The target was the ATP synthase F1 complex delta/epsilon subunit N-terminal domain-containing protein from Candidatus Roizmanbacteria: MQDISVTIYGLESVLYKGNVNAITSINEKGKFDILPLHSNFISIVKDYLTLQLKDGSEKKFKLIQGVLKFTDNEASIFLGLEGLKE

The starting binder was a nanobody: DVQLVESGGGLVQPGGSLRLSCAASGRTSSIKTMGWFRQAPGKEREFVVAILPLNLTVDAVSLEGRFTISRDNAKNTVYLQINSLRPEDTAVYYCASSRSPFIDEDGDEEEFDYWGQGTLVTVSS

Folding the sequences together gives this model.
Amino acid sequence: MQDISVTIYGLESVLYKGNVNAITSINEKGKFDILPLHSNFISIVKDYLTLQLKDGSEKKFKLIQGVLKFTDNEASIFLGLEGLKE
Amino acid sequence: DVQLVESGGGLVQPGGSLRLSCAASGRTSSIKTMGWFRQAPGKEREFVVAILPLNLTVDAVSLEGRFTISRDNAKNTVYLQINSLRPEDTAVYYCASSRSPFIDEDGDEEEFDYWGQGTLVTVSS
């Protein structure tokens, strides 16, 4: 089973790192999902980021806005000072 | 050393709401992350929610967004707001803190340095 490597970066440090089965978030066009082997892309992410973990459970991160880069089955999410939930 | 004291537990009706508090004392400037766990009778302790630097929060989706963490830095206190209470939410709720700004993929107990004694929440059936 393929995994997606996820890293969430804050301003001074990494805030999350893990391997997940799927990612769900929202951009200007609406809700979107990333599954393993998805094509490369860059997108705004906002409101939330939901991770489907390997054990079948899910975790939901609440954020204002960030930038997601998906490349070679790796997701990097970059948060700024105003990218987190107020 | 950090000491964590939970309060606010008690007996509540199904559908009700409850707010738990966790006051931190001691070397509180070392705290980067705070979170809540719970342990129902006969079950393993499980992750509920955490708040990380930059007020990034993370919760377990299985809890359907009914559990919200917030922080008052002036009081060195975090809160757990529990809404739409169900009998299945009956558990001892534990506050935990970490010196690390980071939660690993498991988000498990190993990443938390200090723990409170817990506060019991009972939801009548």

The site was built mainly from target strands, one running through L15, Y16 and K17 and another from E58 to K62. The nanobody's CDR3 made backbone hydrogen bonds along the first, and its CDR2 and neighbouring framework did the same along the second. CDR2 also laid hydrophobic side chains against target L11, L15, F61, L79 and L84. Residues are numbered sequentially along each chain, not by an antibody scheme.

All structures and outcomes here were predicted by computation, and none was measured. Each step made a swap in the best design so far, the reference, and was judged against it.

The first step was D104E in CDR3, and the predicted hold on the target was neither tighter nor looser. The aspartate had only grazed target Y16 and K17, and the longer glutamate did the same. Nearby, binder I103 picked up Y16 while binder F102 let go of L15. The extra reach found no new partner, and the starting design remained the reference.

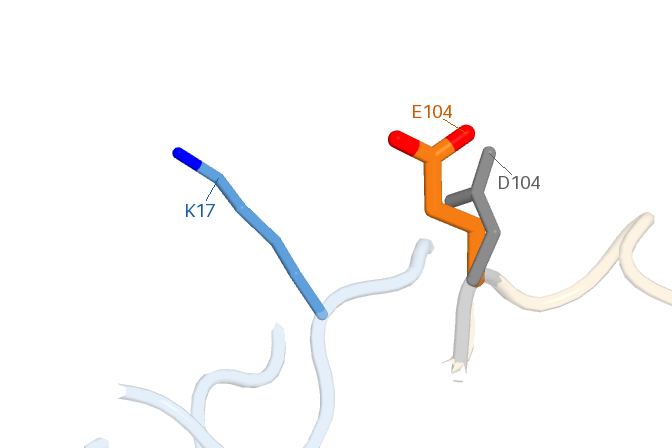
D104E beside target K17, with the old side chain in gray, the new one in orange and the target in blue. Throughout, dashed lines are the polar contacts of just the one model drawn; the text counts only contacts that most of the models share.

L56F, in CDR2, yielded a looser binder in the prediction and was dropped. The leucine had nestled against target L15, F61 and L79, whereas the phenylalanine variant could not be placed reliably. Both residues are hydrophobic, so the likely trouble was shape, with a rigid ring fitting poorly where a branched chain had sat.

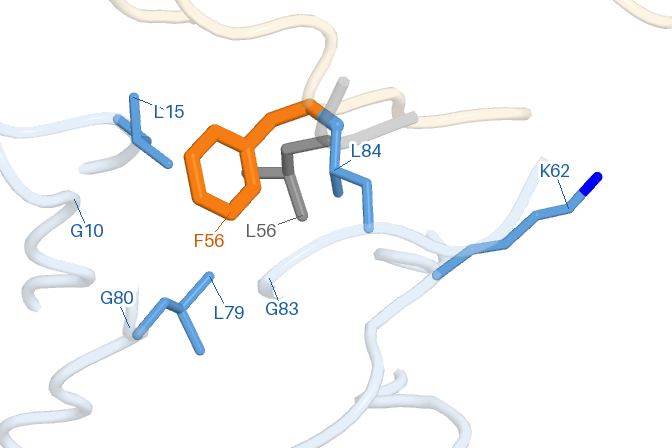
L56F with target G10, L15, L79 and L84 among the surrounding residues.

The L52D variant was predicted to perform far worse than the reference. This CDR2 leucine had rested on target L15, and with aspartate there the model settled on no convincing arrangement. A carboxylate against a leucine would give up water and get no polar partner in return, which may explain the size of the loss.

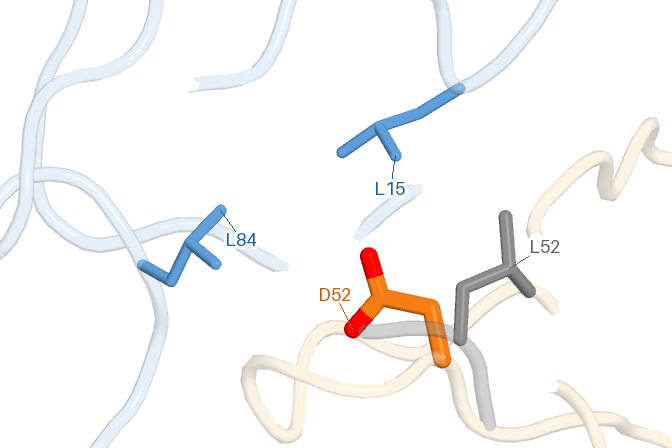
L52D near target L15 and L84, with the variant laid onto the earlier design's pose.

Next came I103L in CDR3, which outperformed the reference in predicted binding. The isoleucine had made a main-chain hydrogen bond with target L15, and the leucine kept it while also pairing with the backbone of K17. Over in CDR2, binder L54 gained contact with target L79. Moving the side-chain branch away from the backbone may have let the loop lie better along the target strand. This variant became the reference.

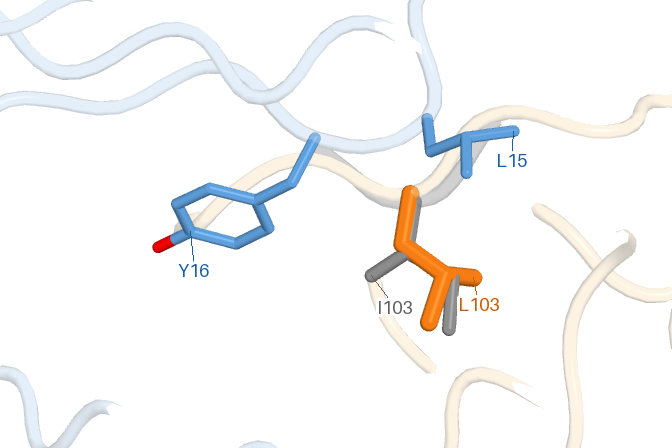
I103L alongside target L15 and Y16.

With L54I in CDR2, the computed hold was essentially unchanged. The leucine had touched target G10, L11, L79 and L84, while the isoleucine leaned on L15 instead, and binder V58 added a contact with target K60. One hydrophobic contact could apparently stand in for another here. The reference kept its leucine.

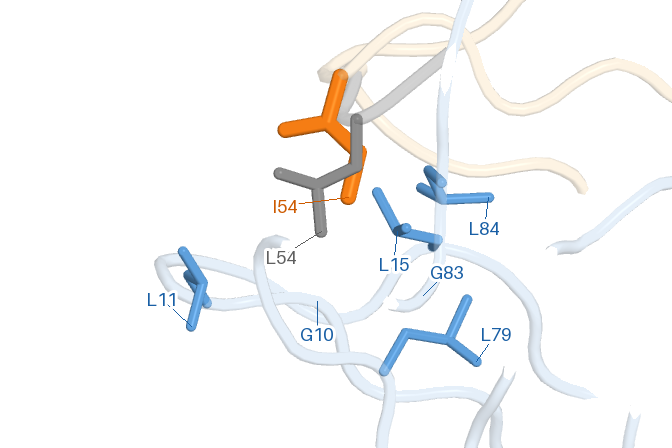
L54I among target G10, L11, L15, L79 and L84.

V58Y, also in CDR2, gave a binder expected to be far looser. The valine had sat against target K59 and F61, between binder residues that hydrogen-bonded to that strand's backbone. The tyrosine variant had no dependable docked structure. A large ring may have kept the strands from closing together, and the swap was discarded.

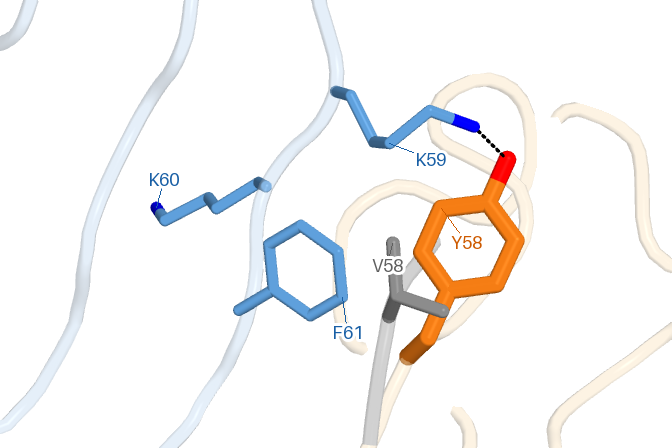
V58Y beside target K59, K60 and F61.

The F102R variant, altered in CDR3, did better than the reference in the prediction. The phenylalanine had lain over target V14, Y16 and K17, and the arginine covered V14, L15 and Y16. Binder P101 gained contact with target S13 and binder E105 a hydrogen bond to N19, while binder L54 lost L79. Arginine's aliphatic stem can lie along a strand with its charged tip in water, which might suit this position better than a ring. F102R was carried forward with I103L.

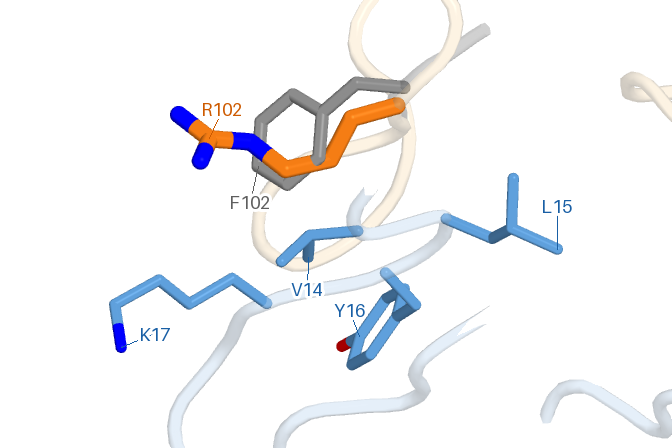
F102R over target V14, L15, Y16 and K17.

The design carrying N55S in CDR2 matched the reference in modelled binding. The asparagine had brushed target E86, at the very end of the chain, and the shorter serine made no lasting contact. That peripheral touch seemed to be worth little, and the reference stayed as it was.

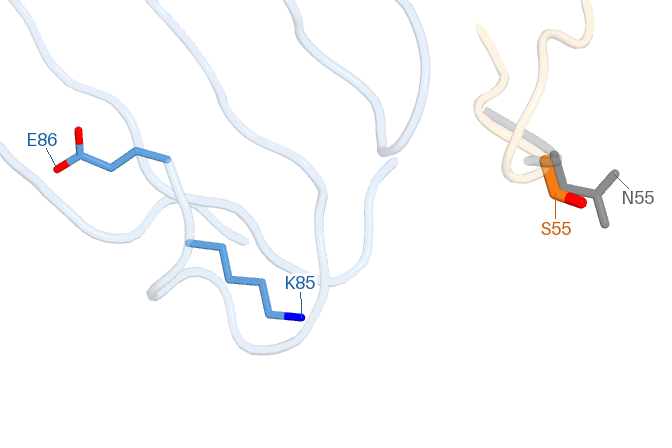
N55S near target K85 and E86.

After E105Y in CDR3, the predicted hold was looser. The glutamate had been well connected, with its main chain bonded to target Y16 and K17 and its side chain passing G18 to hydrogen-bond with N19, including that residue's backbone. The tyrosine kept none of this consistently. The ring probably could not replace the carboxylate and unsettled the local backbone too, so E105 stayed.

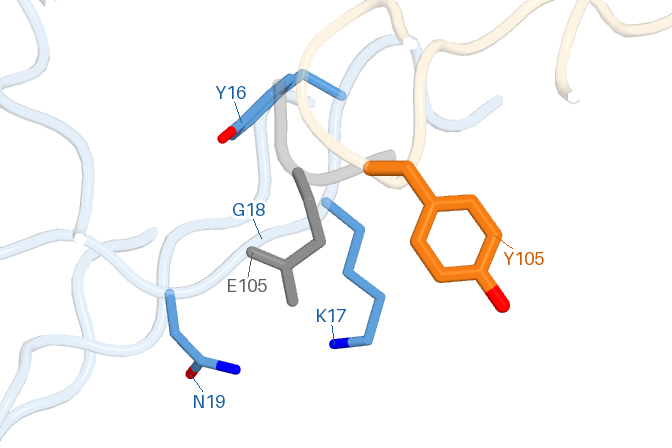
E105Y next to target Y16, K17, G18 and N19.

P101Y, in the same loop, also yielded a looser binder by computation. The proline had touched target S13, whereas the tyrosine lay over V14, L15 and Y16 and paired with the backbone of K17. Binder R102 lost Y16, and binder E105 lost its main-chain bond to K17 and met target L53. CDR3 appeared to have slipped along the strand, so the tyrosine's contacts came at its neighbours' expense. The proline was retained.

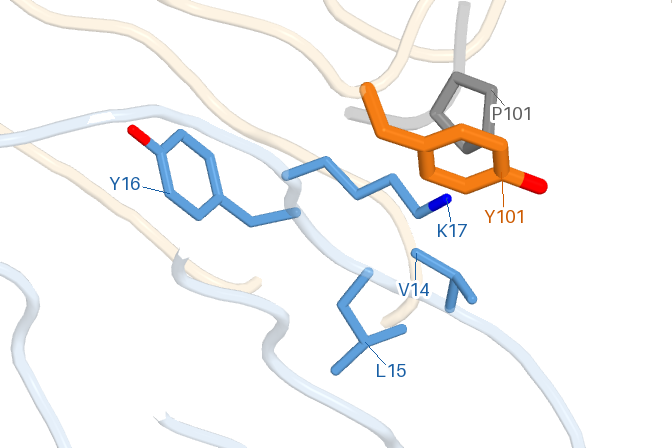
P101Y with target V14, L15, Y16 and K17, the old binder laid onto the new pose.

The G107I variant, again in CDR3, was predicted to perform far better than the reference. The glycine had made no persistent contact, but the isoleucine settled against target Y16 and K59. Binder D106 now reached target D55 and hydrogen-bonded to the backbones of K54 and D55. Binder N55's touch on E86 and one of E105's bonds to N19 were lost.

The gain plausibly came from covering the tyrosine ring and the lysine's aliphatic stem, which linked the two target strands through a single side chain. Replacing glycine may also have steadied the loop. G107I joined I103L and F102R in the reference.

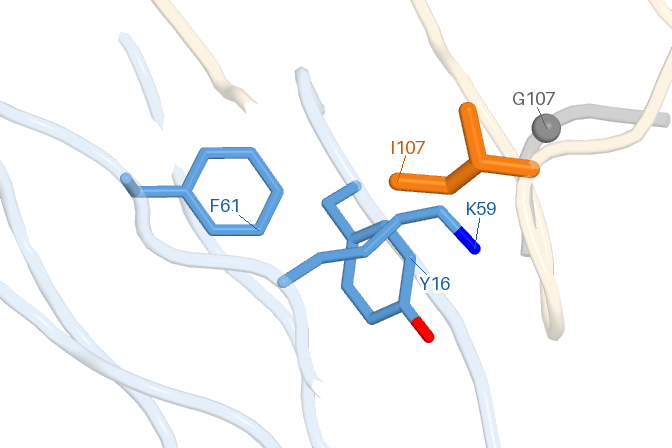
G107I with target Y16, K59 and F61.

R102F put the original residue back into this newer background, and it fell far short of the reference in predicted binding. Arginine and phenylalanine both contacted target V14 through K17, so the local contacts did not explain the gap. Elsewhere, binder V58 lost target K60, P101 lost S13 and D106 lost its bond to K54. The result agreed with the earlier preference for arginine, which was kept.

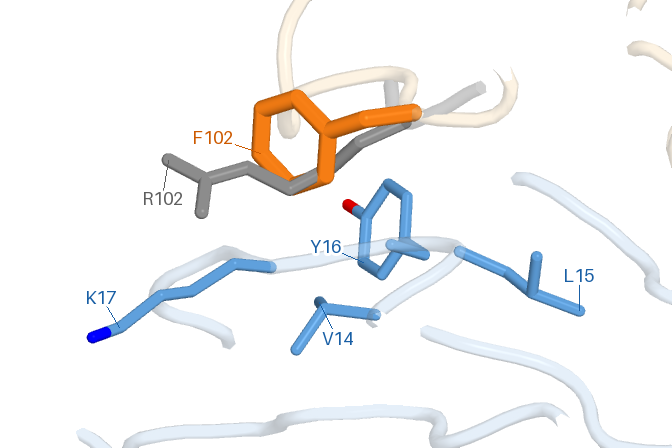
R102F over target V14, L15, Y16 and K17.

D59Q in CDR2 made the expected hold far looser. The aspartate had paired with target K60 through the main chain, which glutamine could in principle also do, yet the variant found no trustworthy placement. The negative charge may have mattered beside this lysine-rich strand, or the short side chain may have supported the local conformation. No salt bridge was seen to settle the question, and D59 stayed.

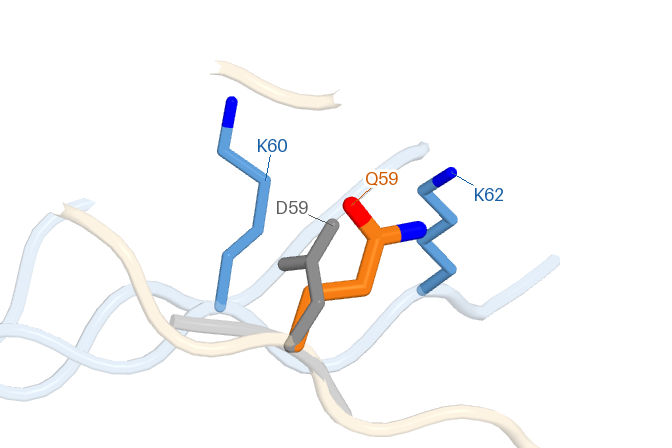
D59Q near target K60 and K62, with the variant laid onto the earlier design's pose.

L54M yielded a binder predicted to be equivalent to the reference. At this stage the CDR2 leucine touched target G10 and L11, and the methionine kept both and extended to L84. As with isoleucine, an aliphatic side chain of similar size was accepted without benefit, so the reference did not change.

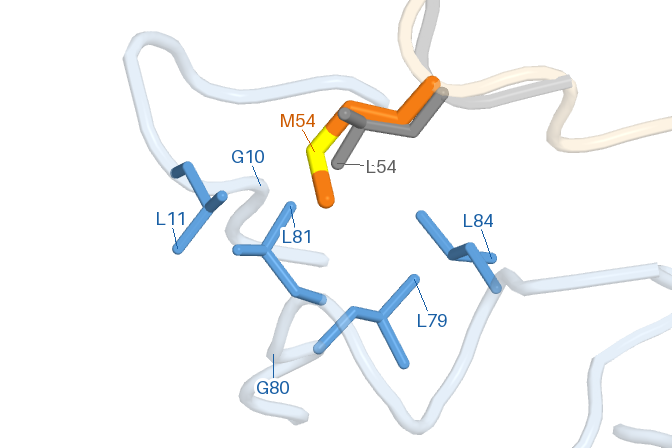
L54M with target G10, L11, L79 and L84 among its neighbours.

The V58T variant fared far worse than the reference in the model. The valine had contacted target K59, K60 and F61, while the threonine kept F61 and hydrogen-bonded to the backbone of K60. Binder D59 and V61 lost their main-chain bonds to target K60 and E58, and framework F47 came off target K59. New contacts by binder L54, L56 and E105 did not compensate.

Threonine is nearly the shape of valine, so the hydroxyl was the likely cause, perhaps competing with the strand pairing. Taken with V58Y, this suggested a position that needed to be both compact and nonpolar. The valine was kept.

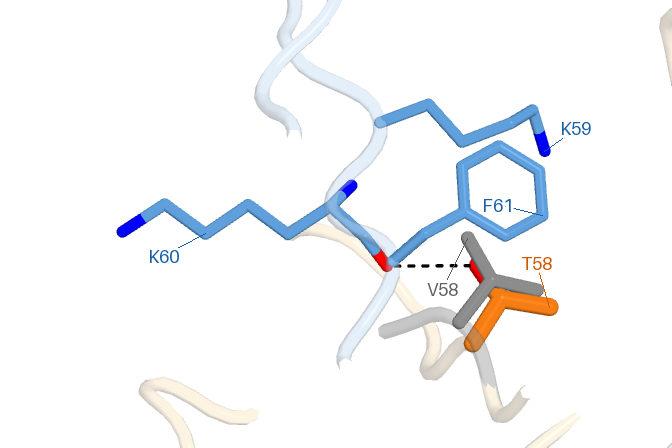
V58T beside target K59, K60 and F61.

With D104P in CDR3, the design greatly underperformed the reference in computed binding. Proline, like aspartate, only skimmed target Y16 and K17. Binder F47, V58 and P101 lost contacts with target K59, K60 and S13 respectively, though binder L54 gained L79. Since glutamate had been tolerated, the cause could have been the lost charge or proline's constraint on the backbone between L103 and E105. The swap was not taken up.

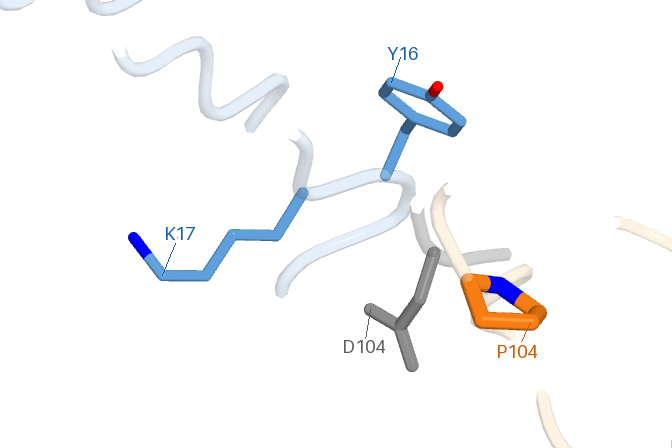
D104P beside target Y16 and K17.

D106S, further along CDR3, left the predicted hold about where it was. The aspartate had hydrogen-bonded to the backbones of target K54 and D55, and through its own main chain to K59, but it also sat close to the like charge of D55. The serine only grazed target L53, D55 and K59. Binder E105 regained a bond to N19, while V58 and I107 shed some contacts. Lost bonds and relieved repulsion may have roughly cancelled, and D106 remained.

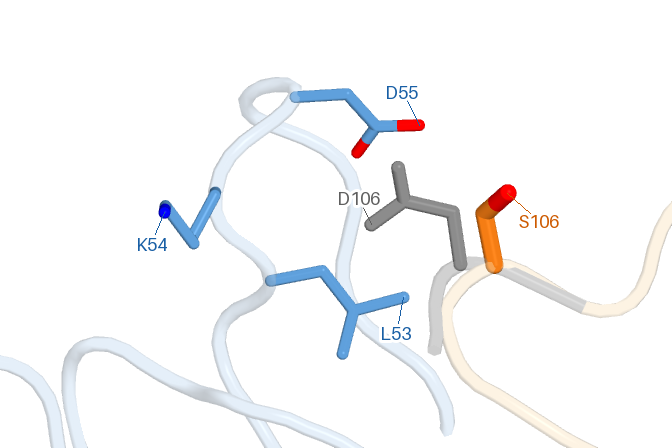
D106S near target L53, K54 and D55.

L54Y in CDR2 produced a binder modelled as far looser. The tyrosine kept the leucine's contacts with target G10 and L11, added L15 and hydrogen-bonded to the backbone of L11. However, binder V58 lost target K60, P101 lost S13 and R102 lost Y16. A position that had accepted isoleucine and methionine apparently could not take this ring without disturbing both loops, and the leucine stayed.

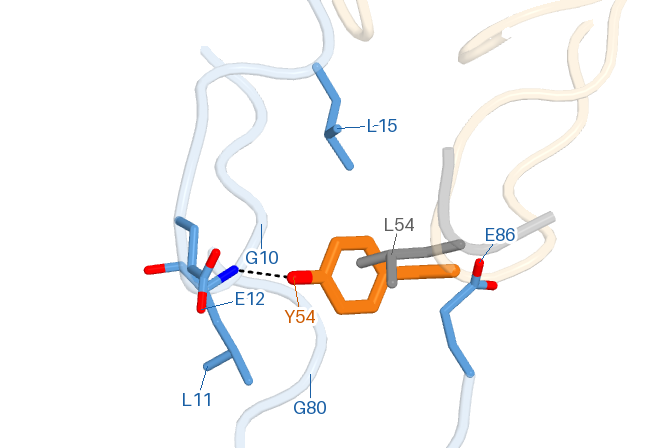
L54Y with target G10, L11, E12 and L15 among the residues around it.

The E105T variant in CDR3 was predicted to perform worse than the reference. Threonine preserved the main-chain bonds to target Y16 and K17 but lost the glutamate's contact with G18 and its bond to the backbone of N19. Binder N55 regained target E86. Together with E105Y, this suggested that glutamate's reach and carboxylate contributed beyond the backbone pairing, and E105 was retained.

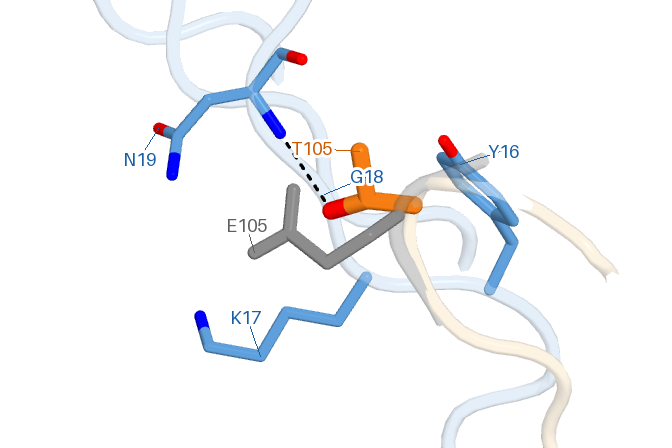
E105T next to target Y16, K17, G18 and N19.

The best design overall carried F102R/I103L/G107I, all in CDR3. It was predicted to bind far better than the starting nanobody, with a confidently modelled interface.

Its sequence was: DVQLVESGGGLVQPGGSLRLSCAASGRTSSIKTMGWFRQAPGKEREFVVAILPLNLTVDAVSLEGRFTISRDNAKNTVYLQINSLRPEDTAVYYCASSRSPRLDEDIDEEEFDYWGQGTLVTVSS

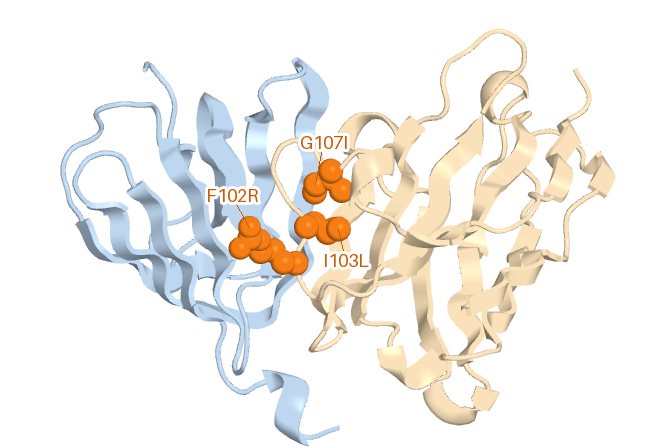
The whole final complex, with the target in pale blue, the binder in pale orange and the side chains that differ from the start as orange spheres.

Against this target, the predictions favored a binder that paired its backbone with both strands: L103 and E105 with target L15 to K17, and T57, D59 and V61 with target K62, K60 and E58. In CDR2 they favored leucines at 52 and 56 against the hydrophobic patch around target L15, a compact nonpolar valine at 58 and aspartate at 59. Position 54 accepted leucine, isoleucine or methionine.

In CDR3 they favored proline at 101, arginine at 102, leucine at 103, an acidic residue at 104 and a glutamate at 105 able to reach target N19. The largest predicted gain came from isoleucine at 107, spanning target Y16 and K59. Binder positions 55 and 106 each tolerated serine.

The swaps to avoid, on these predictions, were aromatic rings at binder positions 54, 56, 58, 101, 102 and 105, aspartate at 52, threonine at 58 or 105, glutamine at 59 and proline at 104. A new contact was generally not favored when it came at the cost of the strand pairing or of contacts already made elsewhere.